Biochemist: The target is DhaM, the phosphoryl donor subunit of dihydroxyacetone kinase, from Macrococcus armenti; the sequence may be a single domain of it.
Target sequence: MEILIVSHSEDVAKGTKVLLEQMAKDVVVKTTGGINGEIGTSIDDIIEMFDSVEGEAICFYDIGSSKMNIEMALEMNDYSNIHIAHYPVLEGAFLASVESILGKNTDEIFESLAQNFKEKIK
The binder is a nanobody, numbered sequentially along the chain rather than by an antibody scheme.
Starting nanobody: QVKLEESGGGLVQAGGSLRLSCAASGRWDAIFNVGWFRQTPGKERELVAAIEVSNGRPHYADSVKGRFTISRDNAKSTVYLQMNSLKPEDTAVYYCAAKTEEYDGFYWGPGTQVTVSS

Modelled complex:
Amino acid sequence: MEILIVSHSEDVAKGTKVLLEQMAKDVVVKTTGGINGEIGTSIDDIIEMFDSVEGEAICFYDIGSSKMNIEMALEMNDYSNIHIAHYPVLEGAFLASVESILGKNTDEIFESLAQNFKEKIK
Amino acid sequence: QVKLEESGGGLVQAGGSLRLSCAASGRWDAIFNVGWFRQTPGKERELVAAIEVSNGRPHYADSVKGRFTISRDNAKSTVYLQMNSLKPEDTAVYYCAAKTEEYDGFYWGPGTQVTVSS
Repeated sequence: MEILIVSHSEDVAKGTKVLLEQMAKDVVVKTTGGINGEIGTSIDDIIEMFDSVEGEAICFYDIGSSKMNIEMALEMNDYSNIHIAHYPVLEGAFLASVESILGKNTDEIFESLAQNFKEKIK
Repeated sequence: QVKLEESGGGLVQAGGSLRLSCAASGRWDAIFNVGWFRQTPGKERELVAAIEVSNGRPHYADSVKGRFTISRDNAKSTVYLQMNSLKPEDTAVYYCAAKTEEYDGFYWGPGTQVTVSS
């Protein structure tokens, strides 16, 4: 299981990775964000990250424009192994990271995400 | 709402050029990115090129890099696909599709046929 972070900010993406790796030892986290030091996301970089994934992955994003670039990128190849999570990136990726190292599969992780954010989204 | 309409398809000899247009009506300012897709019978649609509307940043499939150019004209609410050095393998129905934040799917145009003869 790999955790993917897409953010308009390179610093947000990298900082999230550092946090997850400290809190969930041995988690595989990949990130993309920023364009030449500026705010934004790159479809090319998202595709490169997706192509690097081995096995299943859960992809988190920061805001709607990142989501829209991810959705376009998903159309480039068969990425049925990449699952987009529509949950807050920090709390969601942390939960997914912890459950990933506990050996839970994608379905179990998405059930936990739904339950955890049910109280907070209402 | 966004409505898309492609134009510029047709029959062209190999090595030739065509320019496709994707005209948007409705909320052009709500469109974040636009993709050009193509589909041959019996195959899945494939993304050929995409553009982020606000900054013009493009992306291309490897099969068309160096031959196709995507661009947009905000004043005309239009995205273009310039197709050069066309090959018979480029023969397909070409669709444009747009993403907006408020809709989880793509807004699709009806498609335009491109046929490249050998």
Which part of the target does it face?

Structural biologist: Mostly two helical stretches. One supplies Ile43, Asp44 and Ile47; the other runs from Ser65 to Met76, with Met68, Asn69, Glu71, Met72 and Glu75 prominent. Ile35, Thr41 and Ser42 add a loop edge. So the surface mixes greasy methionines and isoleucines with polar and charged groups. The structures are computed, and each effect we discuss rests on how a structure prediction model scores the interface, not on a measurement.

Biochemist: Start with CDR2. What does p.Ala50Pro/p.Ser54Ala do?

Structural biologist: The modelled interface improves, and this variant becomes the parent. Ala50 packs against target Met72, whereas Pro50 packs against Ile43 and Met76. Residue 54 has no steady target contact before or after. Elsewhere, Asn33 loses its hydrogen bond to the Met68 backbone and Phe37 its packing on Met72. Proline's larger nonpolar surface may outweigh those losses.

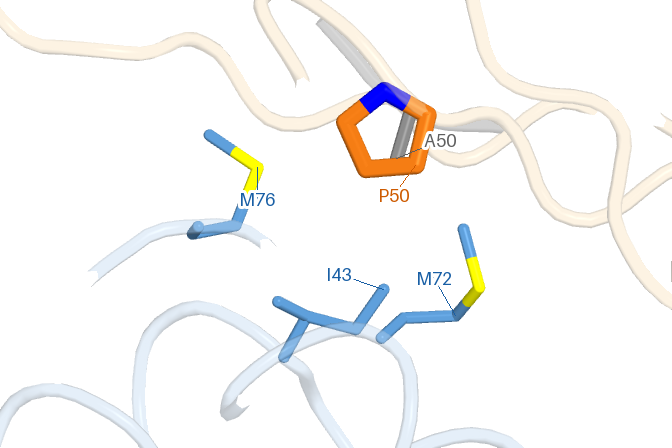
Close-up of p.Ala50Pro, with the old side chain gray, the new one orange and target residues Ile43, Met72 and Met76 blue. Here and below, any dashes link polar atoms that lie close in one sampled model; the text counts only contacts that most of the models share.

Biochemist: Now p.Phe32Gln/p.Thr100Ile, pairing a CDR1 change with one in CDR3?

Structural biologist: It is expected to be a much weaker binder, so the parent stays. Phe32 packs on target Ser65, Met68 and Asn69. Gln32 keeps the first two and adds a hydrogen bond to the Ser65 backbone, but loses Asn69. Residue 100 only grazes Met68 either way. These contacts don't account for so large a drop.

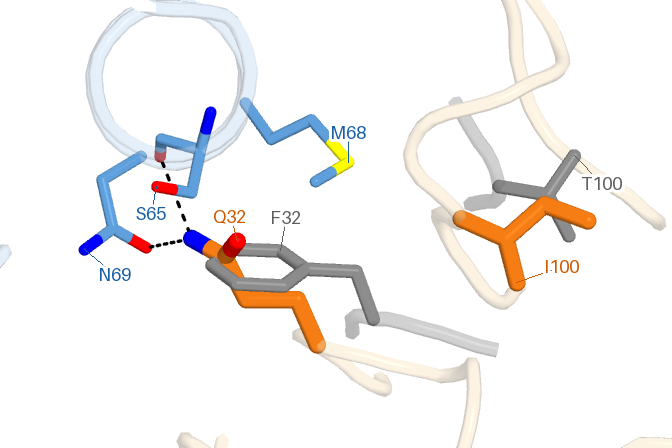
Close-up of p.Phe32Gln/p.Thr100Ile with target residues Ser65, Met68 and Asn69.

Biochemist: What if both positions take bulky nonpolar residues, as in p.Phe32Leu/p.Pro50Phe?

Structural biologist: The modelled interface deteriorates sharply, and the parent is kept. Phe32 covers Ser65, Met68 and Asn69 of the target, while Pro50 sits on Ile43 and Met76. The variant has no reliable pose, so its new contacts can't be read. Phenylalanine is much larger than proline and may not fit at position 50, though the pair doesn't separate the two effects.

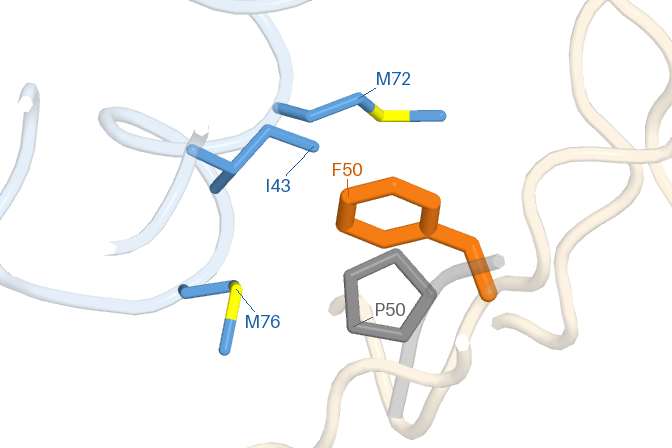
Close-up of p.Pro50Phe with target residues Ile43, Met72 and Met76.

Biochemist: And p.Pro50Trp/p.Glu52His, both in CDR2?

Structural biologist: A far weaker binder is predicted; the parent is unchanged. Pro50 rests on target Ile43 and Met76, and Glu52 hydrogen-bonds to Asn69. Neither replacement can be placed with confidence. Tryptophan's bulk is one possible problem, and histidine lacks glutamate's negative charge, but which matters more is open.

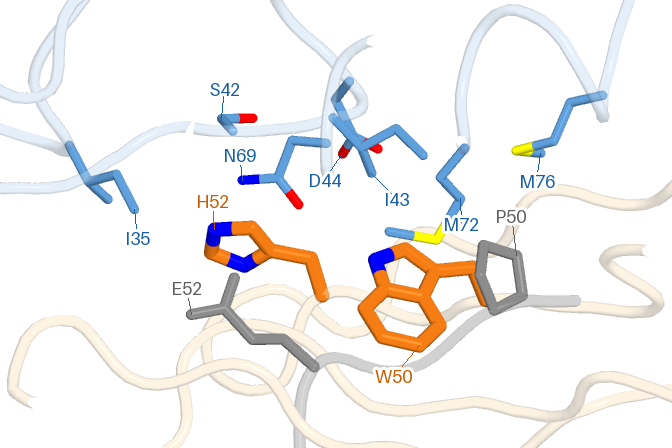
Close-up of p.Pro50Trp/p.Glu52His with target residues Ile35, Ser42, Ile43, Asp44, Asn69, Met72 and Met76.

Biochemist: Moving to CDR3, how does p.Glu101His/p.Phe106Ile fare?

Structural biologist: The modelled interface becomes much worse, so the parent carries on. Glu101 packs on target Met68, and Phe106 on Met72 and Glu75. The model can't settle where the new side chains go. Isoleucine is nonpolar but lacks phenylalanine's flat ring, which may matter against Met72.

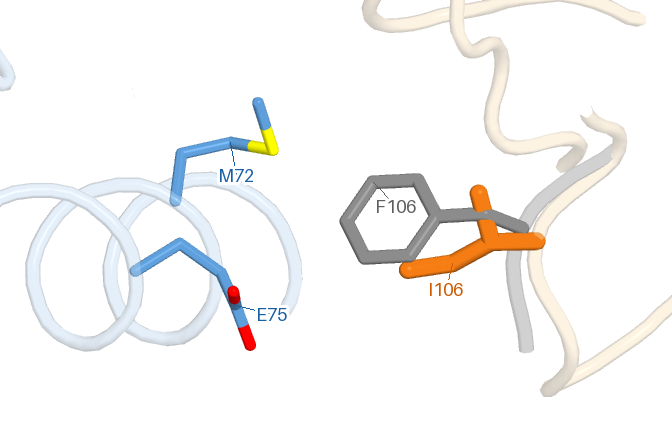
Close-up of p.Phe106Ile, the variant laid onto the earlier design's pose, with target residues Met72 and Glu75.

Biochemist: What about p.Phe32Ser/p.His59Asn, which puts smaller polar side chains in CDR1 and CDR2?

Structural biologist: This is expected to be a much weaker binder, and the parent stands. Phe32 lies on target Ser65, Met68 and Asn69. His59 packs on Ile43, Asp44, Ile47 and Met76 and hydrogen-bonds to Asp44. No dependable contacts emerge for Ser32 or Asn59. Both are smaller than what they replace, so lost coverage is a plausible cause.

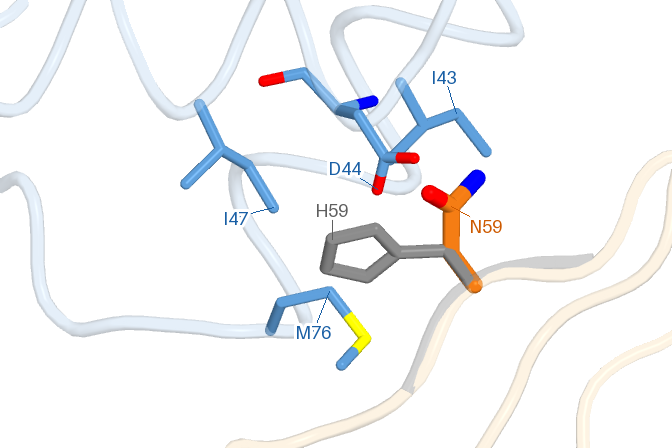
Close-up of p.His59Asn, the variant laid onto the earlier design's pose, with target residues Ile43, Asp44, Ile47 and Met76.

Biochemist: Back in CDR3, consider p.Asp104Val/p.Phe106Ile.

Structural biologist: The modelled interface deteriorates severely; the parent is retained. Asp104 forms a salt bridge with target Lys67, and Phe106 packs on Met72 and Glu75. The new arrangement is too uncertain to read. Still, valine has no charge with which to pair with Lys67, a likely part of the loss.

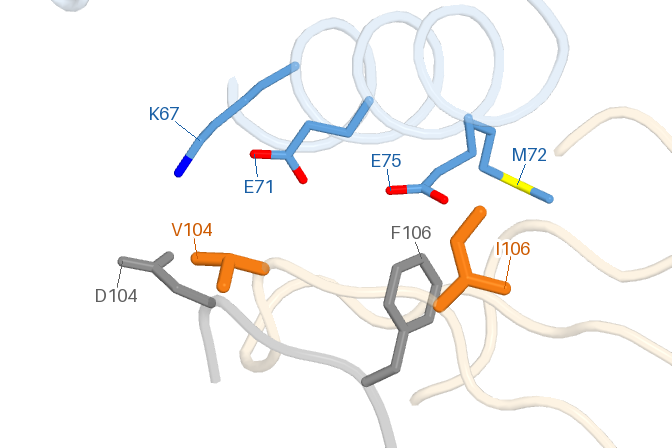
Close-up of p.Asp104Val/p.Phe106Ile with target residues Lys67, Glu71, Met72 and Glu75.

Biochemist: Does an amide at position 32 suit the site in p.Phe32Asn/p.Thr100Leu?

Structural biologist: Not in this pairing: the variant is predicted to bind far more weakly, and the parent remains. Phe32 packs on target Ser65, Met68 and Asn69, but Asn32 reaches only Met68. Residue 100 still just grazes Met68. Asparagine's short side chain may cover too little here, although Leu100 could also contribute.

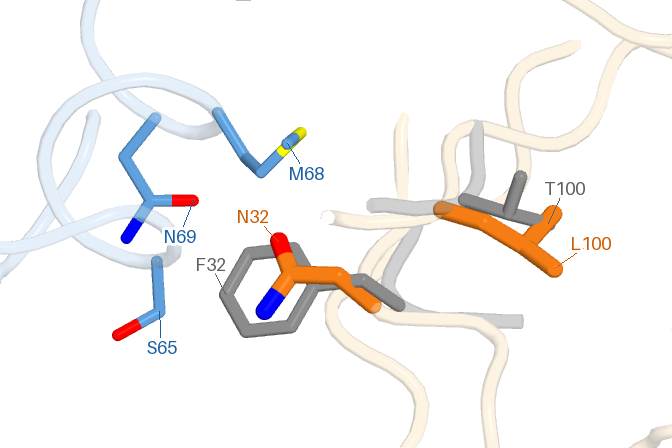
Close-up of p.Phe32Asn/p.Thr100Leu with target residues Ser65, Met68 and Asn69.

Biochemist: Next, p.Arg57Val/p.Lys99Arg, one mutation in CDR2 and one in CDR3?

Structural biologist: The modelled interface worsens greatly, leaving the parent in place. Arg57 packs on target Ile35. Lys99 packs on Met68 and forms a salt bridge with Glu71. Neither new side chain has a trustworthy position. Arg99 keeps the positive charge, so losing charge there can't be the cause; the shorter Val57 may cover Ile35 less well.

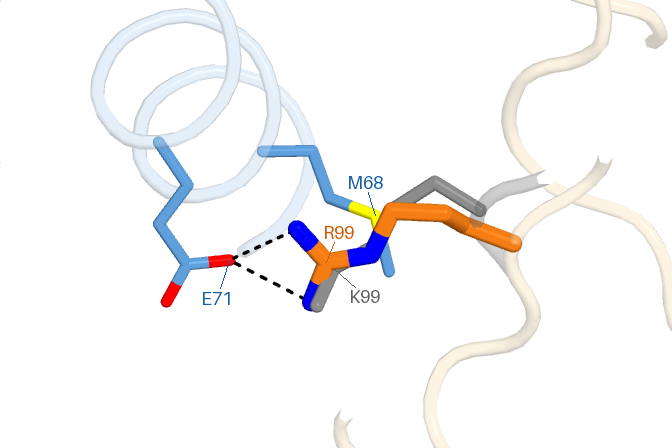
Close-up of p.Lys99Arg with target residues Met68 and Glu71.

Biochemist: And if position 99 loses its charge, as in p.Pro58Thr/p.Lys99Gln?

Structural biologist: A stronger binder is predicted, and this variant is the new parent. Gln99 gives up the salt bridge with target Glu71, but hydrogen-bonds to the Met68 backbone and packs on Met68 and Met72. Thr58 merely brushes Asp44, where Pro58 had no steady contact.

Other contacts shift too. Phe37 packs on Met72 again, and Glu52 trades its hydrogen bond to Asn69 for packing on Ile43 and a hydrogen bond to that residue's backbone. Phe32 no longer packs on Asn69, nor Asn33 on Met72. Glutamine can combine polar and packing contacts, which may suit this spot, but the gain belongs to the pair.

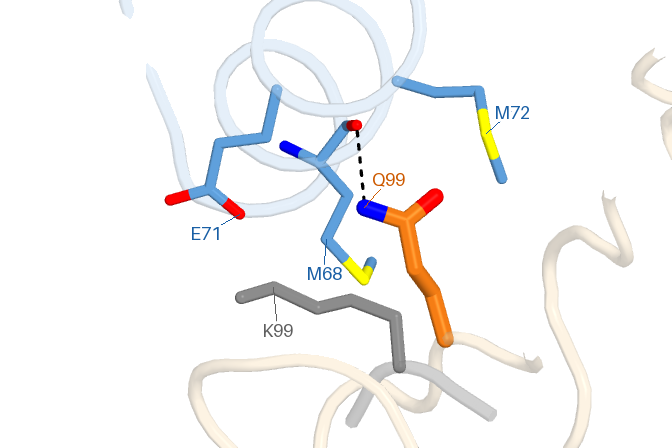
Close-up of p.Lys99Gln with target residues Met68, Glu71 and Met72.

Biochemist: On that parent, what follows from p.Gly35Asn/p.Arg57Lys?

Structural biologist: The modelled interface deteriorates strongly, so the parent doesn't change. Gly35, in CDR1, lightly touches target Met72. Arg57 hydrogen-bonds to Ser42 and forms a salt bridge with Asp45. The variant yields no clear pose. Lys57 keeps the positive charge, so a likelier suspect is the side chain added at position 35, which may crowd the interface.

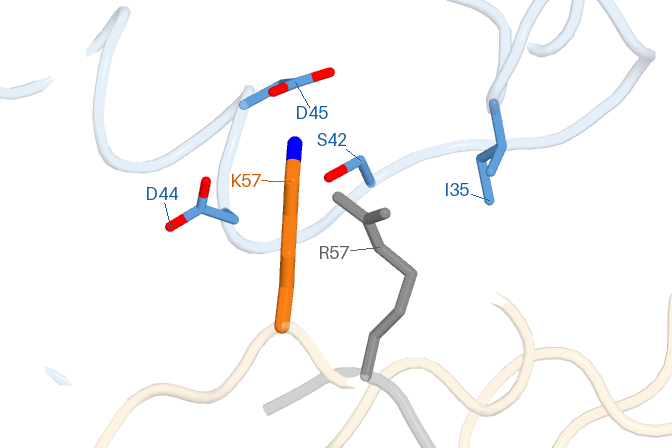
Close-up of p.Arg57Lys with target residues Ile35, Ser42, Asp44 and Asp45.

Biochemist: Position 35 also changes in p.Phe32Val/p.Gly35Thr. What happens?

Structural biologist: It is expected to be a far weaker binder; the parent is kept. Phe32 now packs on target Ser65 and Met68, and Gly35 just touches Met72. The replacements can't be located reliably. Valine offers less surface than phenylalanine, and threonine again adds bulk where glycine has none. Either could hurt.

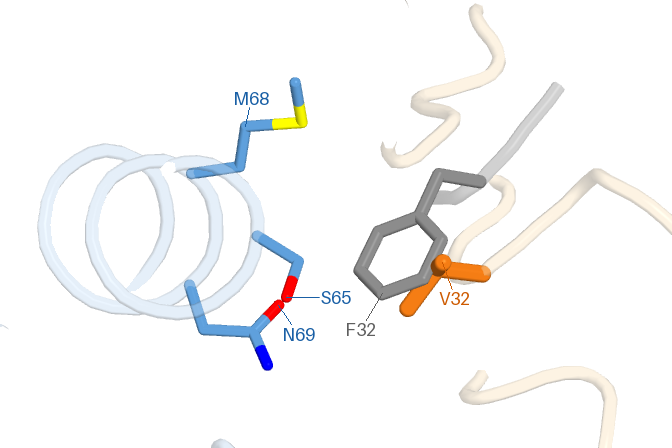
Close-up of p.Phe32Val with target residues Ser65, Met68 and Asn69.

Biochemist: Glutamine returns at position 32 in p.Phe32Gln/p.Asn55Ala. What does it do on this parent?

Structural biologist: The modelled interface improves, making this variant the parent. Gln32 still packs on target Ser65 and Met68, and adds hydrogen bonds to the Ser65 backbone and to Asn69. Residue 55 has no steady contact before or after. The polar additions may explain the gain. Gln32 fared badly beside Ile100 on an earlier parent, but both partner and background differ, so the reason for the reversal is unresolved.

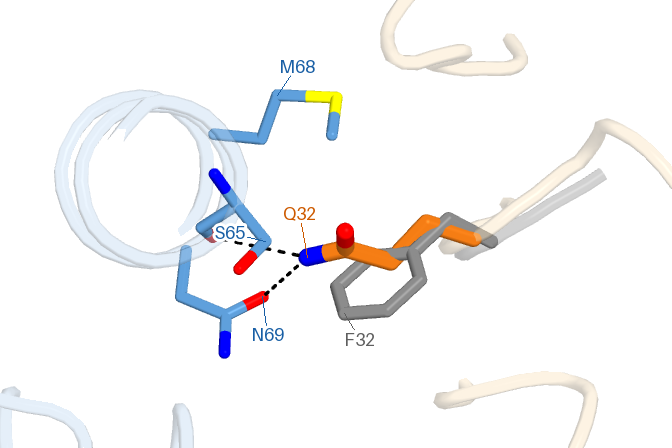
Close-up of p.Phe32Gln with target residues Ser65, Met68 and Asn69.

Biochemist: How does CDR3 take p.Thr100Leu/p.Asp104Pro?

Structural biologist: The variant is predicted to be a weaker binder, and the parent holds. The nanobody adopts a different pose. Leu100's backbone hydrogen-bonds to target Asn116, and Pro104 packs on Phe117. Before, Thr100 grazed Met68 while Asp104 paired with Lys67, despite lying near the like-charged Glu71. Proline can't replace that salt bridge, which may favor the shift.

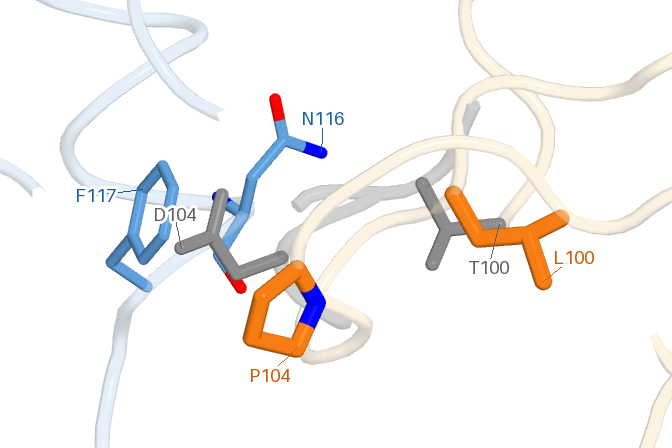
Close-up of p.Thr100Leu/p.Asp104Pro, the old binder laid onto the new pose, with target residues Asn116 and Phe117.

Biochemist: What about p.Asn33Gly/p.Gln99Phe?

Structural biologist: The modelled interface gets much worse, and the parent remains. Asn33 packs on target Ile43 and hydrogen-bonds to Asn69. Gln99 hydrogen-bonds to the Met68 backbone and packs on Met68 and Met72. The variant's own contacts are unresolved, but neither new side chain can form a hydrogen bond, a plausible shared weakness.

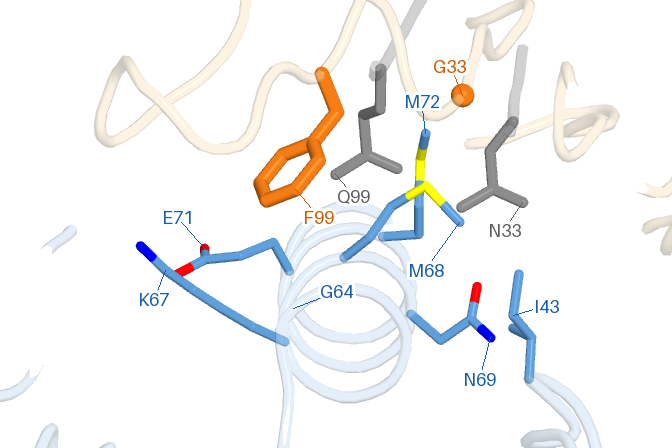
Close-up of p.Asn33Gly/p.Gln99Phe with target residues Ile43, Gly64, Lys67, Met68, Asn69, Glu71 and Met72.

Biochemist: Then p.Arg57Ile/p.Phe106Leu, with aliphatic side chains in CDR2 and CDR3?

Structural biologist: A much weaker binder is expected, so the parent survives. Arg57 packs on target Ile35, and Phe106 on Met72. Where the new side chains would sit is unclear. Leucine keeps the greasy character at 106 but not the aromatic ring, and that may be costly; Ile57 also loses the arginine's charge.

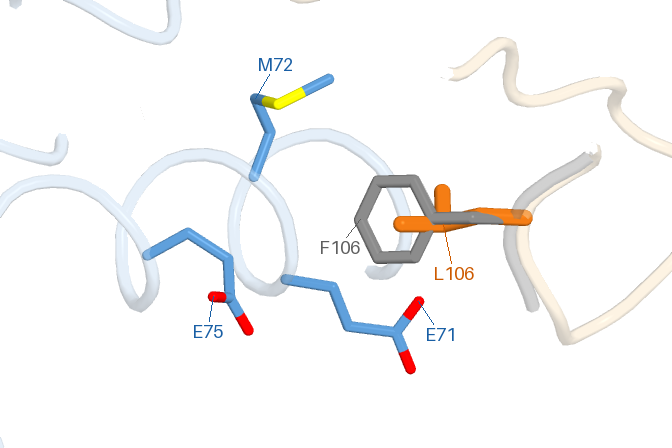
Close-up of p.Phe106Leu, the variant laid onto the earlier design's pose, with target residues Glu71, Met72 and Glu75.

Biochemist: In CDR1, does p.Asn33Met/p.Val34Phe change the picture?

Structural biologist: Yes, for the worse: the modelled interface deteriorates greatly, and the parent stays. Asn33 packs on target Ile43 and hydrogen-bonds to Asn69, while Val34 lightly touches Met72. No firm pose replaces these contacts. Methionine can't supply asparagine's polar link, and Phe34 adds considerable bulk; either may contribute.

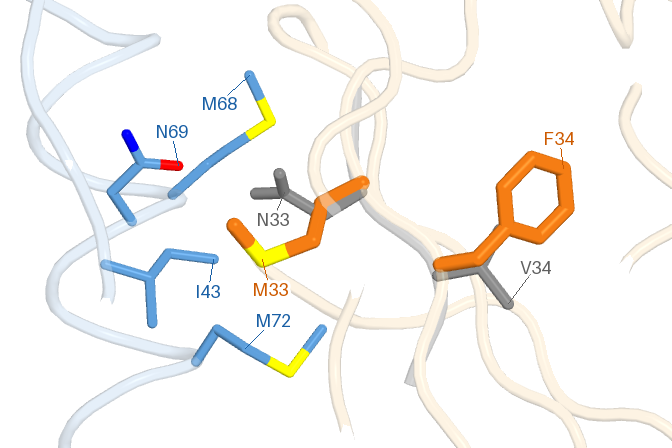
Close-up of p.Asn33Met/p.Val34Phe, the variant laid onto the earlier design's pose, with target residues Ile43, Met68, Asn69 and Met72.

Biochemist: Aromatic rings are present at both sites in p.His59Trp/p.Phe106Tyr. What is the effect?

Structural biologist: The variant is predicted to bind much more weakly, and the parent is unchanged. Trp59 still packs on target Ile47 and Met76 but loses the hydrogen bond to Asp44. Tyr106 has only light contact with Glu71, Met72 and Glu75, where Phe106 packed on Met72. Asn33 and Pro50 also lose Ile43, and Phe37 loses Met72. Tyrosine's added hydroxyl may sit poorly in this greasy contact.

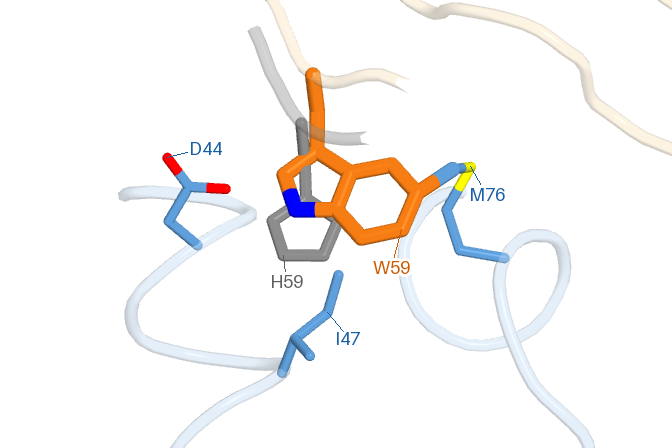
Close-up of p.His59Trp with target residues Asp44, Ile47 and Met76.

Biochemist: And p.Gln99Leu/p.Phe106Leu?

Structural biologist: The modelled interface again deteriorates sharply, so the parent stands. Gln99 hydrogen-bonds to the target's Met68 backbone and packs on Met68 and Met72; Phe106 packs on Met72. The new contacts can't be determined. Leu99 can't make the side-chain hydrogen bond, and Leu106 lacks the ring, so both changes are suspects.

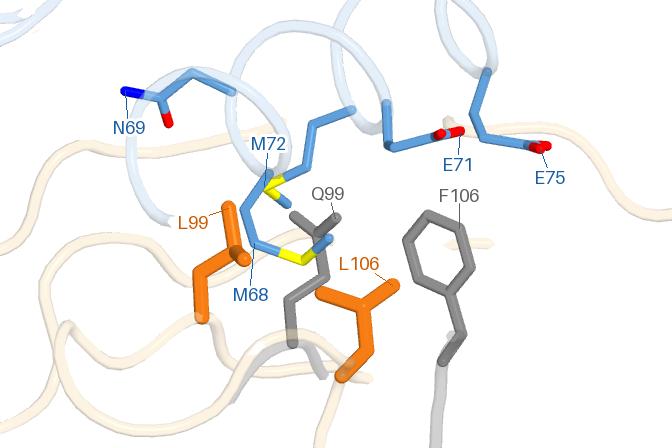
Close-up of p.Gln99Leu/p.Phe106Leu with target residues Met68, Asn69, Glu71, Met72 and Glu75.

Biochemist: Which design is best overall, then?

Structural biologist: The current parent, with p.Phe32Gln/p.Ala50Pro/p.Ser54Ala/p.Asn55Ala/p.Pro58Thr/p.Lys99Gln relative to the start. It is expected to be a much stronger binder than the starting nanobody, and its modelled pose is confident.
Final sequence: QVKLEESGGGLVQAGGSLRLSCAASGRWDAIQNVGWFRQTPGKERELVAPIEVAAGRTHYADSVKGRFTISRDNAKSTVYLQMNSLKPEDTAVYYCAAQTEEYDGFYWGPGTQVTVSS

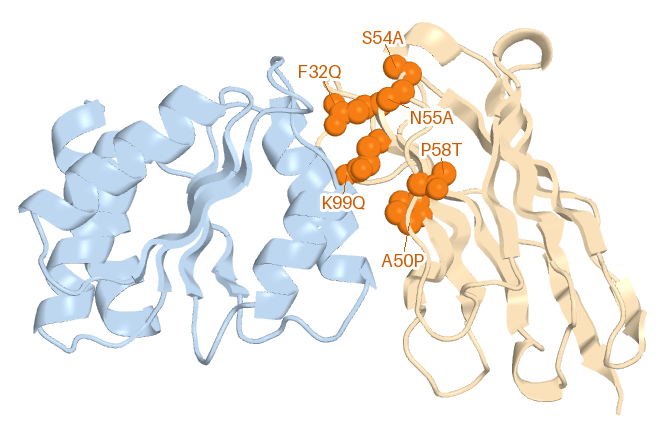
The whole final complex, with the target pale blue, the binder pale orange and the side chains that differ from the start shown as orange spheres.

Biochemist: So what does this target want from a binder?

Structural biologist: The predictions favor compact nonpolar packing combined with well-placed polar groups. At position 50, proline suits Ile43, Met72 and Met76; the variants with phenylalanine or tryptophan there do badly. Phe106 appears to need its plain aromatic ring against Met72, since every variant with isoleucine, leucine or tyrosine fares much worse, though always alongside another mutation. Phe37 and Leu47 add greasy contacts with Met72 and Glu75, but neither is tested.

Among the polar positions, Gln99 serves Met68 and Met72, and Asn33 links to Ile43 and Asn69. Gln32 reaches Ser65, Met68 and Asn69, but its benefit depends on context or partner. His59 bridges Asp44 and the greasy Ile47 and Met76, Glu52 holds Ile43, and Asp104 pairs with Lys67. Arg57 is worth keeping at the Ile35 edge, as even the variant with lysine there does poorly.

What to avoid is large side chains at position 50, added bulk at Gly35, and purely nonpolar replacements at 33, 99 or 104. Because the mutations come in pairs, these are leanings, not isolated rules, and whether any of these designs really binds is unknown.